User: How can a small helical protein grip a surface where aromatic and aliphatic side chains sit among acidic ones? It has to cover the greasy groups without stranding charges away from water. The target is a transporter substrate-binding domain-containing protein from Moraxella, and the starting design is a 64-residue minibinder.

Target: MKRLALTALLAGILAGCATHAPTQAPTLTYDVVSDLDYMPYIYKDENGNIVGLEVDILTTIAKNQGFDVRFVPSTWETLFDDMTKHNAKLALNGMAVVDVDDKLATPSDSYMQSLDCMATTNPAYLNNWQGRSMAVVFEGEITNNLQEAGIKPSQFVEAPTQQTALKMVGDNQANLAMGDCTALRYYIKHEPMLQNYRFVVQELPNSDDPKNSRLVFGIAKNPALIQQINDGLATLKQTGELNKIKQKWRQ

Starting binder: MVYKSKRRLKRLIFLLENAVAEGALIKREALARFMNEEFSYFDQNSPYMKYQIERFEKILEKLS

Computed backbone of the complex, before any changes:
Amino acid sequence: MKRLALTALLAGILAGCATHAPTQAPTLTYDVVSDLDYMPYIYKDENGNIVGLEVDILTTIAKNQGFDVRFVPSTWETLFDDMTKHNAKLALNGMAVVDVDDKLATPSDSYMQSLDCMATTNPAYLNNWQGRSMAVVFEGEITNNLQEAGIKPSQFVEAPTQQTALKMVGDNQANLAMGDCTALRYYIKHEPMLQNYRFVVQELPNSDDPKNSRLVFGIAKNPALIQQINDGLATLKQTGELNKIKQKWRQ
Amino acid sequence: MVYKSKRRLKRLIFLLENAVAEGALIKREALARFMNEEFSYFDQNSPYMKYQIERFEKILEKLS
């Protein structure tokens, strides 16, 4: 290259060499355990992407605070043991306060409330819901224990998913479906197999107890981390961004 | 080890209350044994667990 280009580069190099480019520490990655199977809170979509209301909340906190999130697949049954085993910072699983194992984790501040609901295609069942057959999704196998106690299959119908529970009601295989209000309303609105039914949804009485209805993250027992996550939630509440996320997932 | 959730427990108690209201023939001792095991996974002195145990005891009274 010609000497004229070298002289221009020296002047440009002196200006460029005066940079105090910020030395950045490596971005921390927080491991987050989840069973990744609770639409609309946190789940894998049809393309295998990890999505949901809790994902949007946490990734917004992470962006604002400058950390990365890595989801570690787990099961509901082993969630908090896996949190400890993998030294994960958080557990995300659509949990109420009461669902957090307080020996292994601390519940965050609540990001929303979600009650328990019944759904039916026959509104008359809502007036006398006690004694009606109910489609339910249980965590783990309990059918044998209930039947040994004398609870007949006609009094409840176990479903593998909440979507199947709702379909059973639509097909008159059960009178009512019970579950989380946010999930039930989301499935009724968005699941293609449910669009030919007209559901009515009603909140169950006494389902608004804060420990049962206030939804939280599980946070590893580290005081600085607990404060960090709760400050992140408080910021999202103050900026209105939390409400925008909740509205996105209520649609 | 199988982790038990307190939300699962609340939903079980709703189911049991519904079954008793329907007039189910429930085996009291088998139900008590099952539910005592379910309660044993939790701190039974917490206000939440005391409330759920009280609800279950009322179910058992109706079966007496």

Advisor: Nonpolar surface generally calls for a close fit, while buried polar groups need hydrogen-bond or charge partners. We can compare each variant with the incumbent, the best design up to that point. All the structures and shifts in binding discussed here come from computation, not from measurement.

User: What does Leu16→Gln do in the binder's first helix?

Advisor: The starting binder cannot be placed reliably on the target, so Leu16 has no assignable partners. The change is predicted to be damaging, and the start remains the incumbent. The variant's placement is also uncertain. A polar amide may be a poor substitute for leucine's nonpolar surface, either within the binder or against the target.

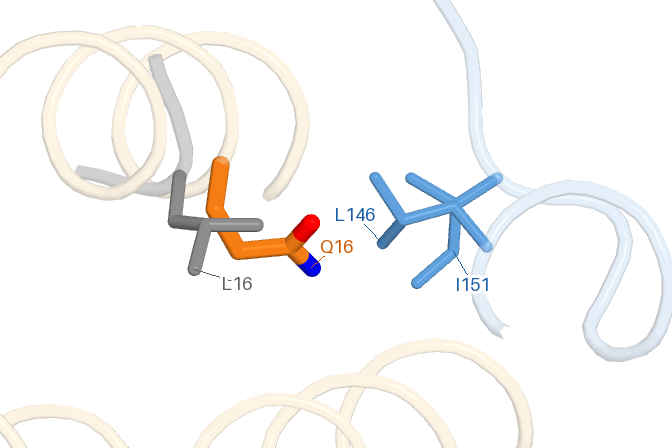
Leu16→Gln near target Leu146 and Ile151, with the old binder laid onto the new pose, the old side chain gray, the new one orange and target residues blue. Dashes in these pictures mark polar contacts in a single prediction; the text counts only contacts that most of the models share.

User: And Leu15→Asn/Leu16→Glu?

Advisor: Neither of these adjacent leucines has dependable contacts in the start. The variant is predicted to bind worse and is set aside. It has no clear docking position either. Losing two hydrophobic side chains is a plausible cause, though their contributions cannot be separated.

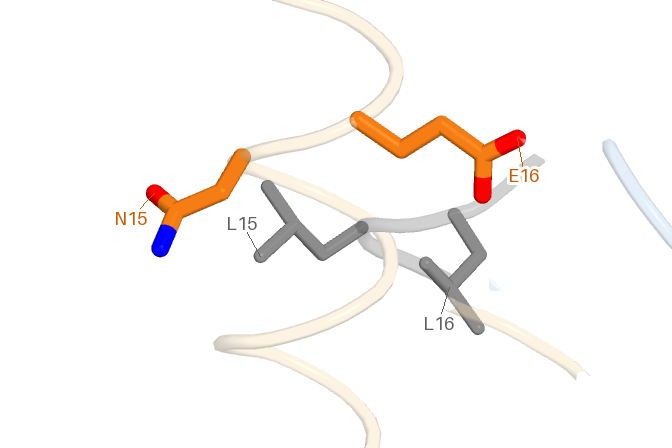
Leu15→Asn/Leu16→Glu, with the old binder laid onto the new pose and no target residue close enough to draw.

User: What about Asn18→His, further along that helix?

Advisor: Asn18's partners in the start are unknown. The change is predicted to be tolerated, with no clear gain, so asparagine stays. His18 does lie against target Trp129 and Gln130, but a contact in a model need not bring better predicted binding.

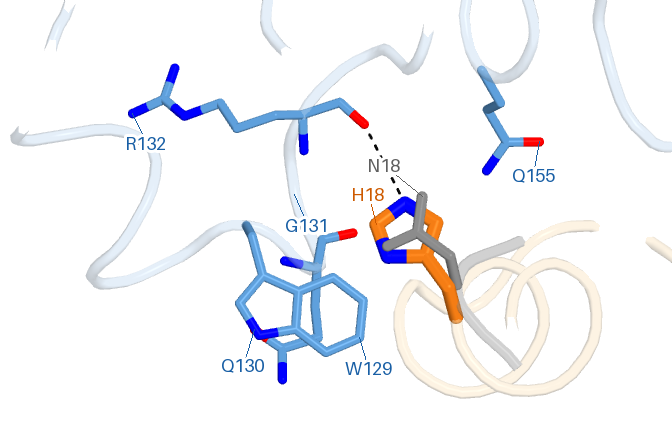
Asn18→His with target Trp129, Gln130, Gly131, Arg132 and Gln155.

User: How does Val2→Asn fare?

Advisor: Val2 sits in the binder's N-terminal loop, with no contacts that can be trusted. The change is computed to be neutral and is not kept. The pose remains unresolved, so no contact explains the result.

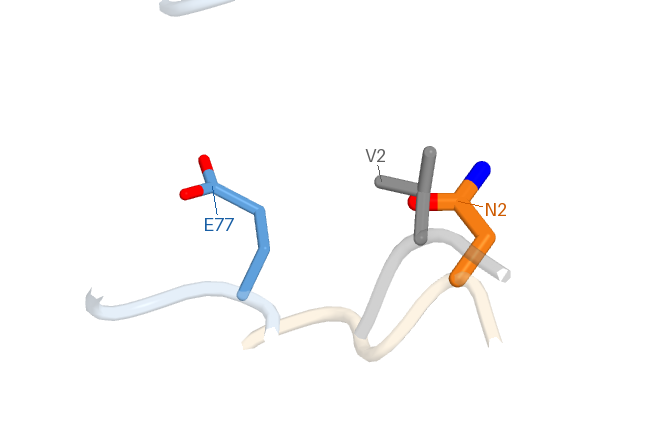
Val2→Asn with target Glu77.

User: What happens with Leu12→Ala?

Advisor: Leu12 belongs to the first helix, and what it touches in the start is unclear. Shortening it is predicted to be tolerated, and the incumbent stands. Since neither design docks reliably, this says little about the value of leucine in a well-formed interface.

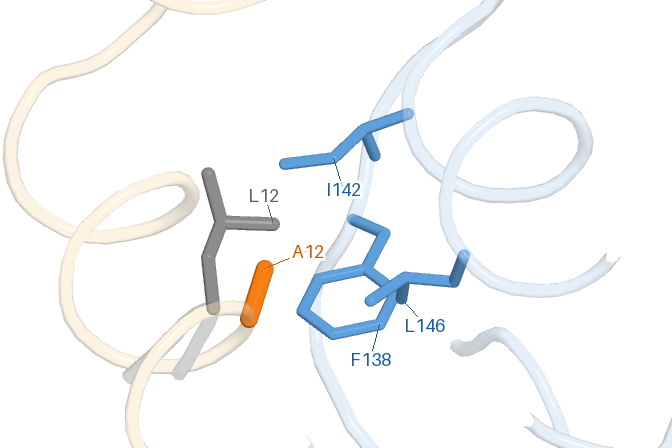
Leu12→Ala with target Phe138, Ile142 and Leu146.

User: What does Leu16→Lys/Asn18→Trp do?

Advisor: Both first-helix residues lack established partners. Together the changes are predicted to destabilize the complex, and neither is carried forward. The new pose is uncertain too. Variants with glutamine, glutamate and lysine at position 16 all fall behind, which suggests a preference for a nonpolar residue, although only glutamine appears as a single change.

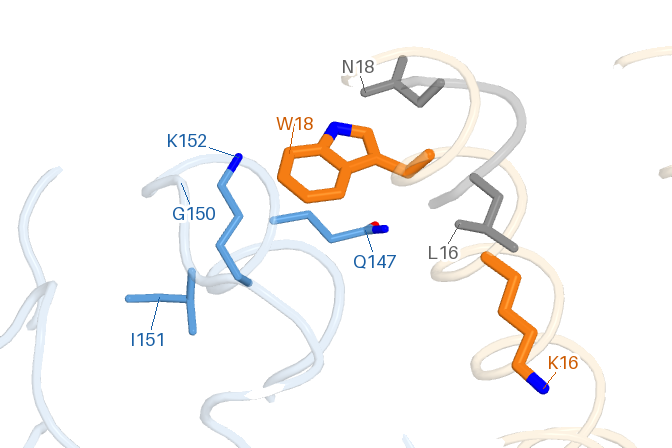
Leu16→Lys/Asn18→Trp, with the old binder laid onto the new pose, near target Gln147, Gly150, Ile151 and Lys152.

User: And Arg7→Ala?

Advisor: Arg7 lies near the beginning of the first helix, its partners undefined in the start. The change is computed to be unfavorable, so arginine stays. The variant offers no reliable contacts to explain this, but a long, positively charged side chain could be useful beside the target's acidic residues.

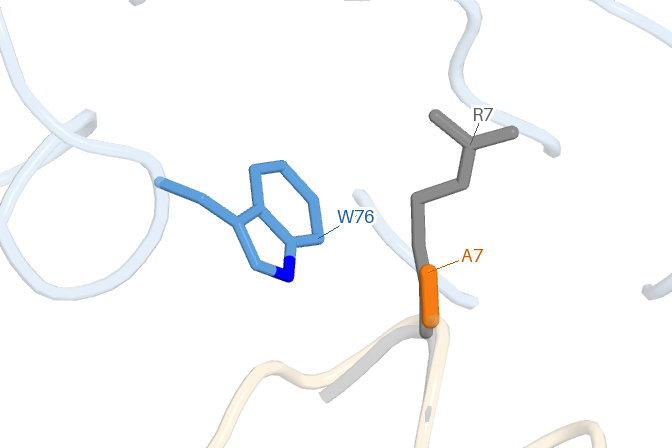
Arg7→Ala near target Trp76, with the old binder laid onto the new pose.

User: How about Lys27→Tyr?

Advisor: Lys27 is in the loop between the first two helices, again without assignable contacts. With tyrosine there, the design is predicted to bind worse, and the start holds its place. A flexible cation gives way to an aromatic ring, but the pose is too uncertain to show why that matters.

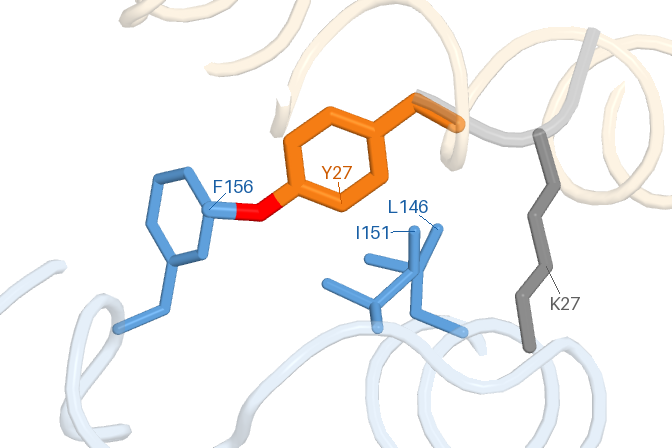
Lys27→Tyr near target Leu146, Ile151 and Phe156, with the old binder laid onto the new pose.

User: What does Ala30→Pro do?

Advisor: Ala30 sits early in the second helix and has no known target partner. The change is predicted to be strongly advantageous, and this variant becomes the incumbent. The binder now has a defined pose, with Pro30 resting against target Ala149. Proline restricts the backbone and is often accommodated in a helix's first turn, so it may set the geometry of the preceding loop. That seems likelier than a small contact accounting for the whole gain.

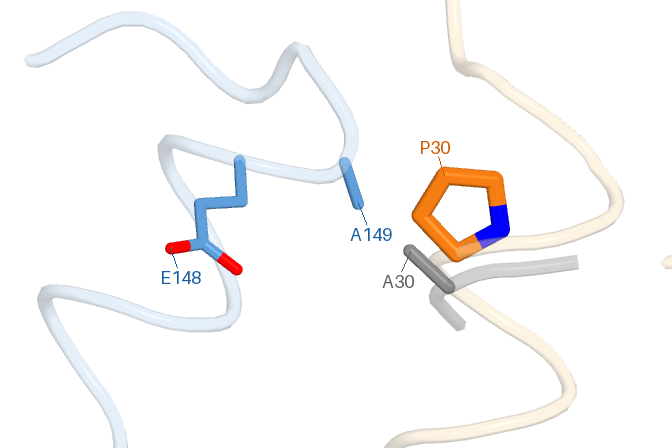
Ala30→Pro with target Glu148 and Ala149.

User: What about Leu25→Met/Ile26→Ser in that loop?

Advisor: In the incumbent, Leu25 only grazes target Ala149 and Gly150, while Ile26 lies against target Ile151. The pair is predicted to destabilize the complex severely and is dropped. The binder loses its defined placement. Replacing isoleucine with a small polar residue could remove a hydrophobic anchor, but the methionine may share the blame.

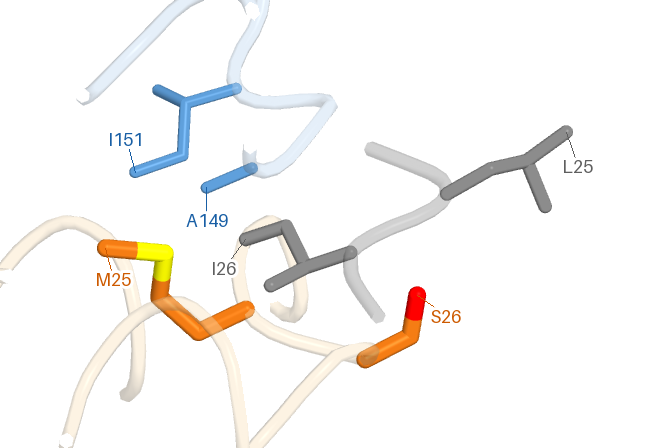
Leu25→Met/Ile26→Ser with target Ala149 and Ile151.

User: How does Met1→Tyr/Glu22→Ser fare?

Advisor: Met1, at the N-terminus, makes no consistent target contact. Glu22, in the first helix, touches target Gly131 and hydrogen-bonds to Gln155. The combination is computed to be favorable, and both changes join Pro30 in the incumbent. Tyr1 reaches target Asp81, while Ser22 retains the Gly131 contact without the hydrogen bond. Binder Asn18 also loses its bond to the backbone of target Trp129. The added aromatic contact might help, as might removing a negative charge near an acidic target, but neither change is isolated.

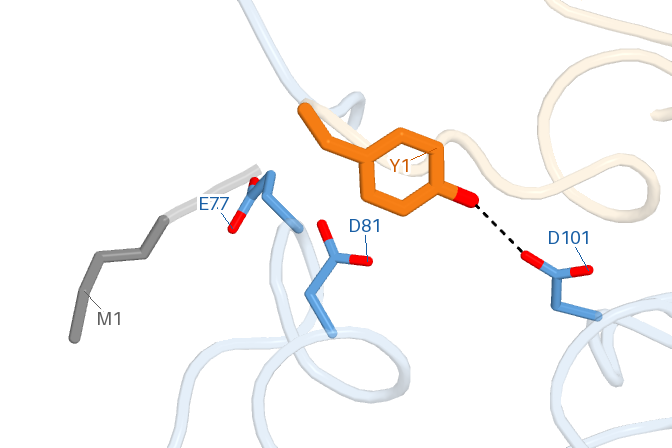
Met1→Tyr near target Glu77, Asp81 and Asp101, with the old binder laid onto the new pose.

User: And Leu25→Ile by itself?

Advisor: Leu25 brushes target Ala149 and Gly150. Predicted binding is essentially unchanged, so leucine stays. Isoleucine makes the same glancing contacts, though the backbone of binder Arg7 loses a hydrogen bond to target Asp99. This peripheral position seems not to distinguish the two isomers.

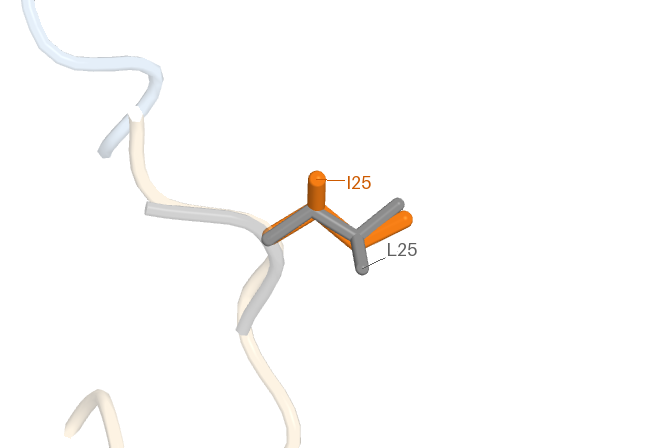
Leu25→Ile, with no target residue near enough to draw.

User: What happens with Leu15→Val?

Advisor: Leu15 nestles against target Met134 and Phe156. Valine is predicted to be tolerated, without displacing the incumbent. It keeps Phe156 but no longer reaches Met134, and binder Tyr3 loses its contacts with target Trp76 and Asp99, including a hydrogen bond. A smaller hydrophobe may suffice here, although the contacts do not explain why those losses cost so little.

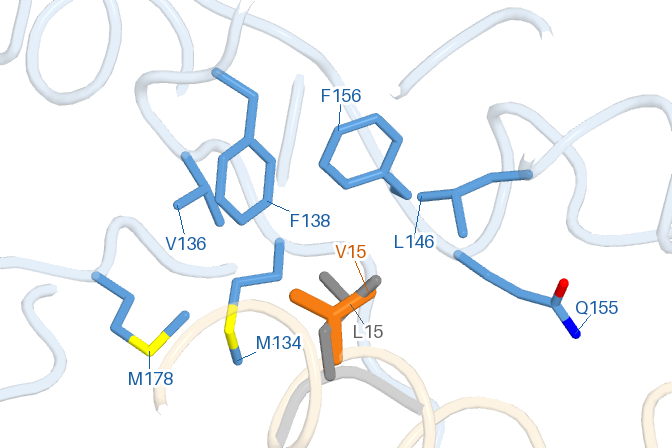
Leu15→Val with surrounding target residues, including Met134, Val136, Phe138, Phe156 and Met178.

User: What does Ser5→Lys do?

Advisor: Ser5, just ahead of the first helix, touches target Trp76 and hydrogen-bonds to Asp99. Lysine is predicted to be damaging and is not adopted. It contacts target Trp76, Asp99 and Glu139, but forms no salt bridge and lacks serine's hydrogen bond. Binder Arg8 gains a bond to the Glu139 backbone and Leu15 reaches target Met178, while Arg7 loses its bond to the backbone of target Leu115. The longer side chain may shift this segment into a poorer fit, despite its apparently suitable charge.

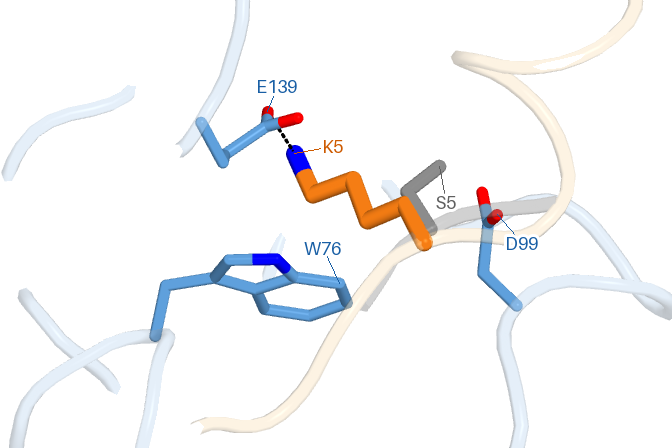
Ser5→Lys with target Trp76, Asp99 and Glu139.

User: How about Phe14→Met/Tyr48→Phe?

Advisor: Phe14, in the first helix, covers target Trp129, Met134, Met178, Leu204 and Pro205. Tyr48, in the third, meets target Val98 and Asn212. The pair is computed to be neutral, and the incumbent stands. Met14 retains only Trp129 and Met178, while Phe48 keeps tyrosine's partners. Binder Lys10 trades its salt bridge with target Asp116 for a hydrogen bond to Asn206. Binder Tyr51 now touches target Ser207 and bonds to its backbone, and binder Ala21 leaves target Gln130. The gains may offset the losses.

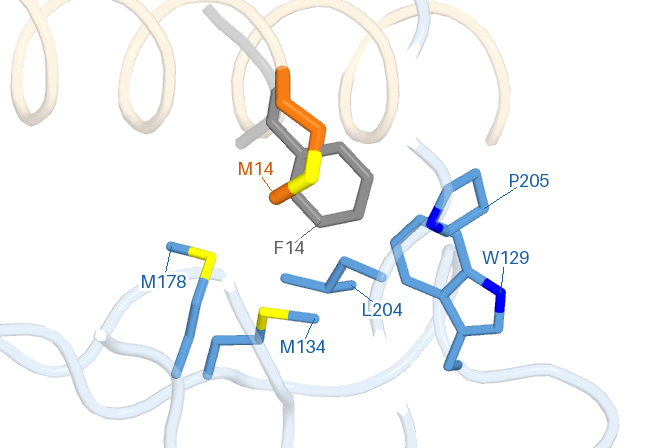
Phe14→Met with target Trp129, Met134, Met178, Leu204 and Pro205.

User: And Ala19→Ser?

Advisor: Ala19, in the first helix, has only a marginal contact with target Gln155. The variant is predicted to bind about as well, so alanine is retained. Ser19 sits against target Ile151 but makes no hydrogen bond to the target, which may be why its hydroxyl adds little.

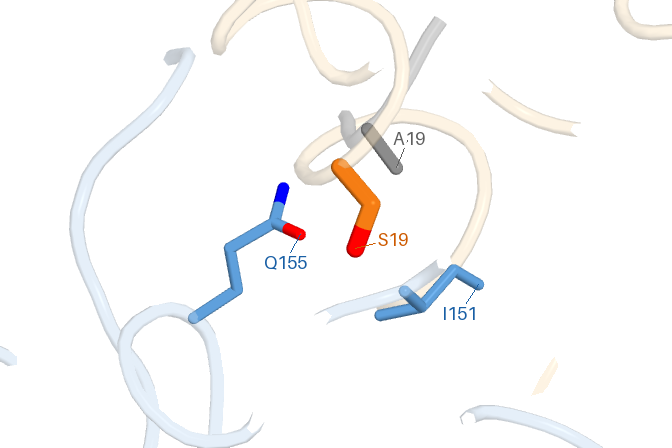
Ala19→Ser with target Ile151 and Gln155.

User: What does Tyr48→Phe do alone?

Advisor: Tyr48 leans on target Val98 and Asn212. Removing its hydroxyl is predicted to be tolerated, and the incumbent is unchanged. Phe48 meets the same residues, while binder Tyr3 loses its packing against target Asp99. The ring probably supplies what this position contributes.

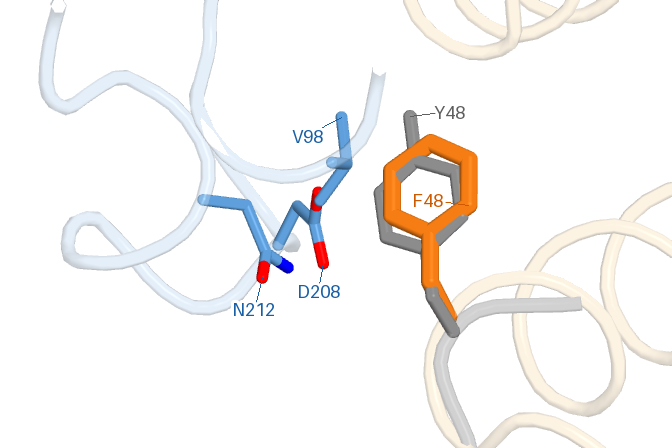
Tyr48→Phe with target Val98, Asp208 and Asn212.

User: What about Tyr3→Ile/Arg8→Met?

Advisor: Tyr3, in the N-terminal loop, contacts target Trp76, Glu77, Phe80 and Asp99. It shares a backbone-to-backbone hydrogen bond with Glu77 and also bonds to the Asp99 backbone. Arg8, in the first helix, lies against target Glu139 and forms a salt bridge with it. The combined changes are predicted to stabilize the complex, and both enter the incumbent.

Ile3 and Met8 each meet target Phe138, and Met8 still touches Glu139. Binder Val2 moves from target Glu77 to Ile142, while binder Lys4 contacts Glu139 and bonds through its backbone to Trp76. Binder Ser5 loses its hydrogen bond to Asp99, and binder Phe34 leaves target Leu146. Covering the nonpolar surface around Phe138 plausibly outweighs the lost polar interactions, though the credit cannot be assigned to either change alone.

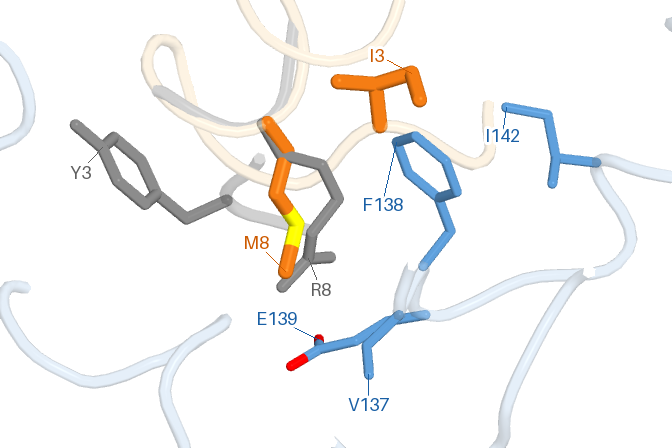
Tyr3→Ile/Arg8→Met near target Val137, Phe138, Glu139 and Ile142, with the old binder laid onto the new pose.

User: Which design is best overall?

Advisor: The one carrying Met1→Tyr/Tyr3→Ile/Arg8→Met/Glu22→Ser/Ala30→Pro. It is predicted to bind far better than the start, and its interface is modelled with confidence.

Final binder: YVIKSKRMLKRLIFLLENAVASGALIKREPLARFMNEEFSYFDQNSPYMKYQIERFEKILEKLS

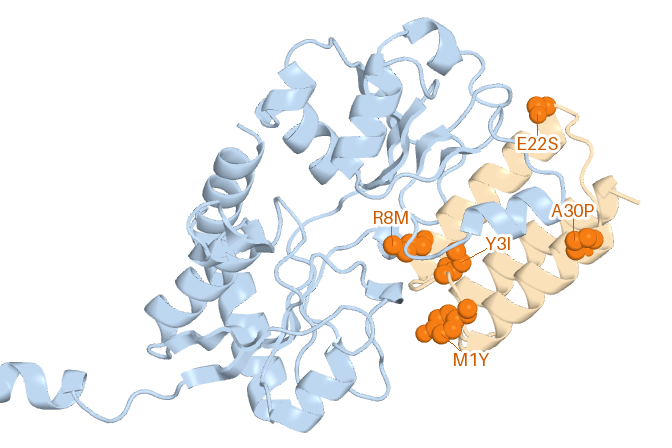
The whole final complex, with the target pale blue, the binder pale orange and side chains that differ from the start as orange spheres.

User: So what does this target want from a binder?

Advisor: The predictions favor a hydrophobic helix face with well-placed positive charges beside it. In the final model, binder Leu15 sits among target Met134, Val136, Phe138, Phe156 and Met178, flanked by binder Leu12 and Phe14. Binder Leu16 and Ile26 meet target Ile151, while binder Ile3 and Met8 cover Phe138. For charge pairing, binder Arg7, Lys10 and Arg11 form salt bridges with target Asp116, and Arg7 also reaches Asp180.

Proline at binder position 30 has the clearest support from a single change. Tyr1 and Ser22 are favored as a pair, though neither has a steady target contact in the final model. There is predicted latitude for valine at 15, serine at 19, isoleucine at 25 and phenylalanine at 48.

The predictions argue against polar or charged residues at 16, alanine at 7, lysine at 5, tyrosine at 27, and especially methionine at 25 combined with serine at 26. They favor keeping the target's nonpolar patches covered and placing charges where they can pair, since a nearby acid alone does not make a positive side chain useful.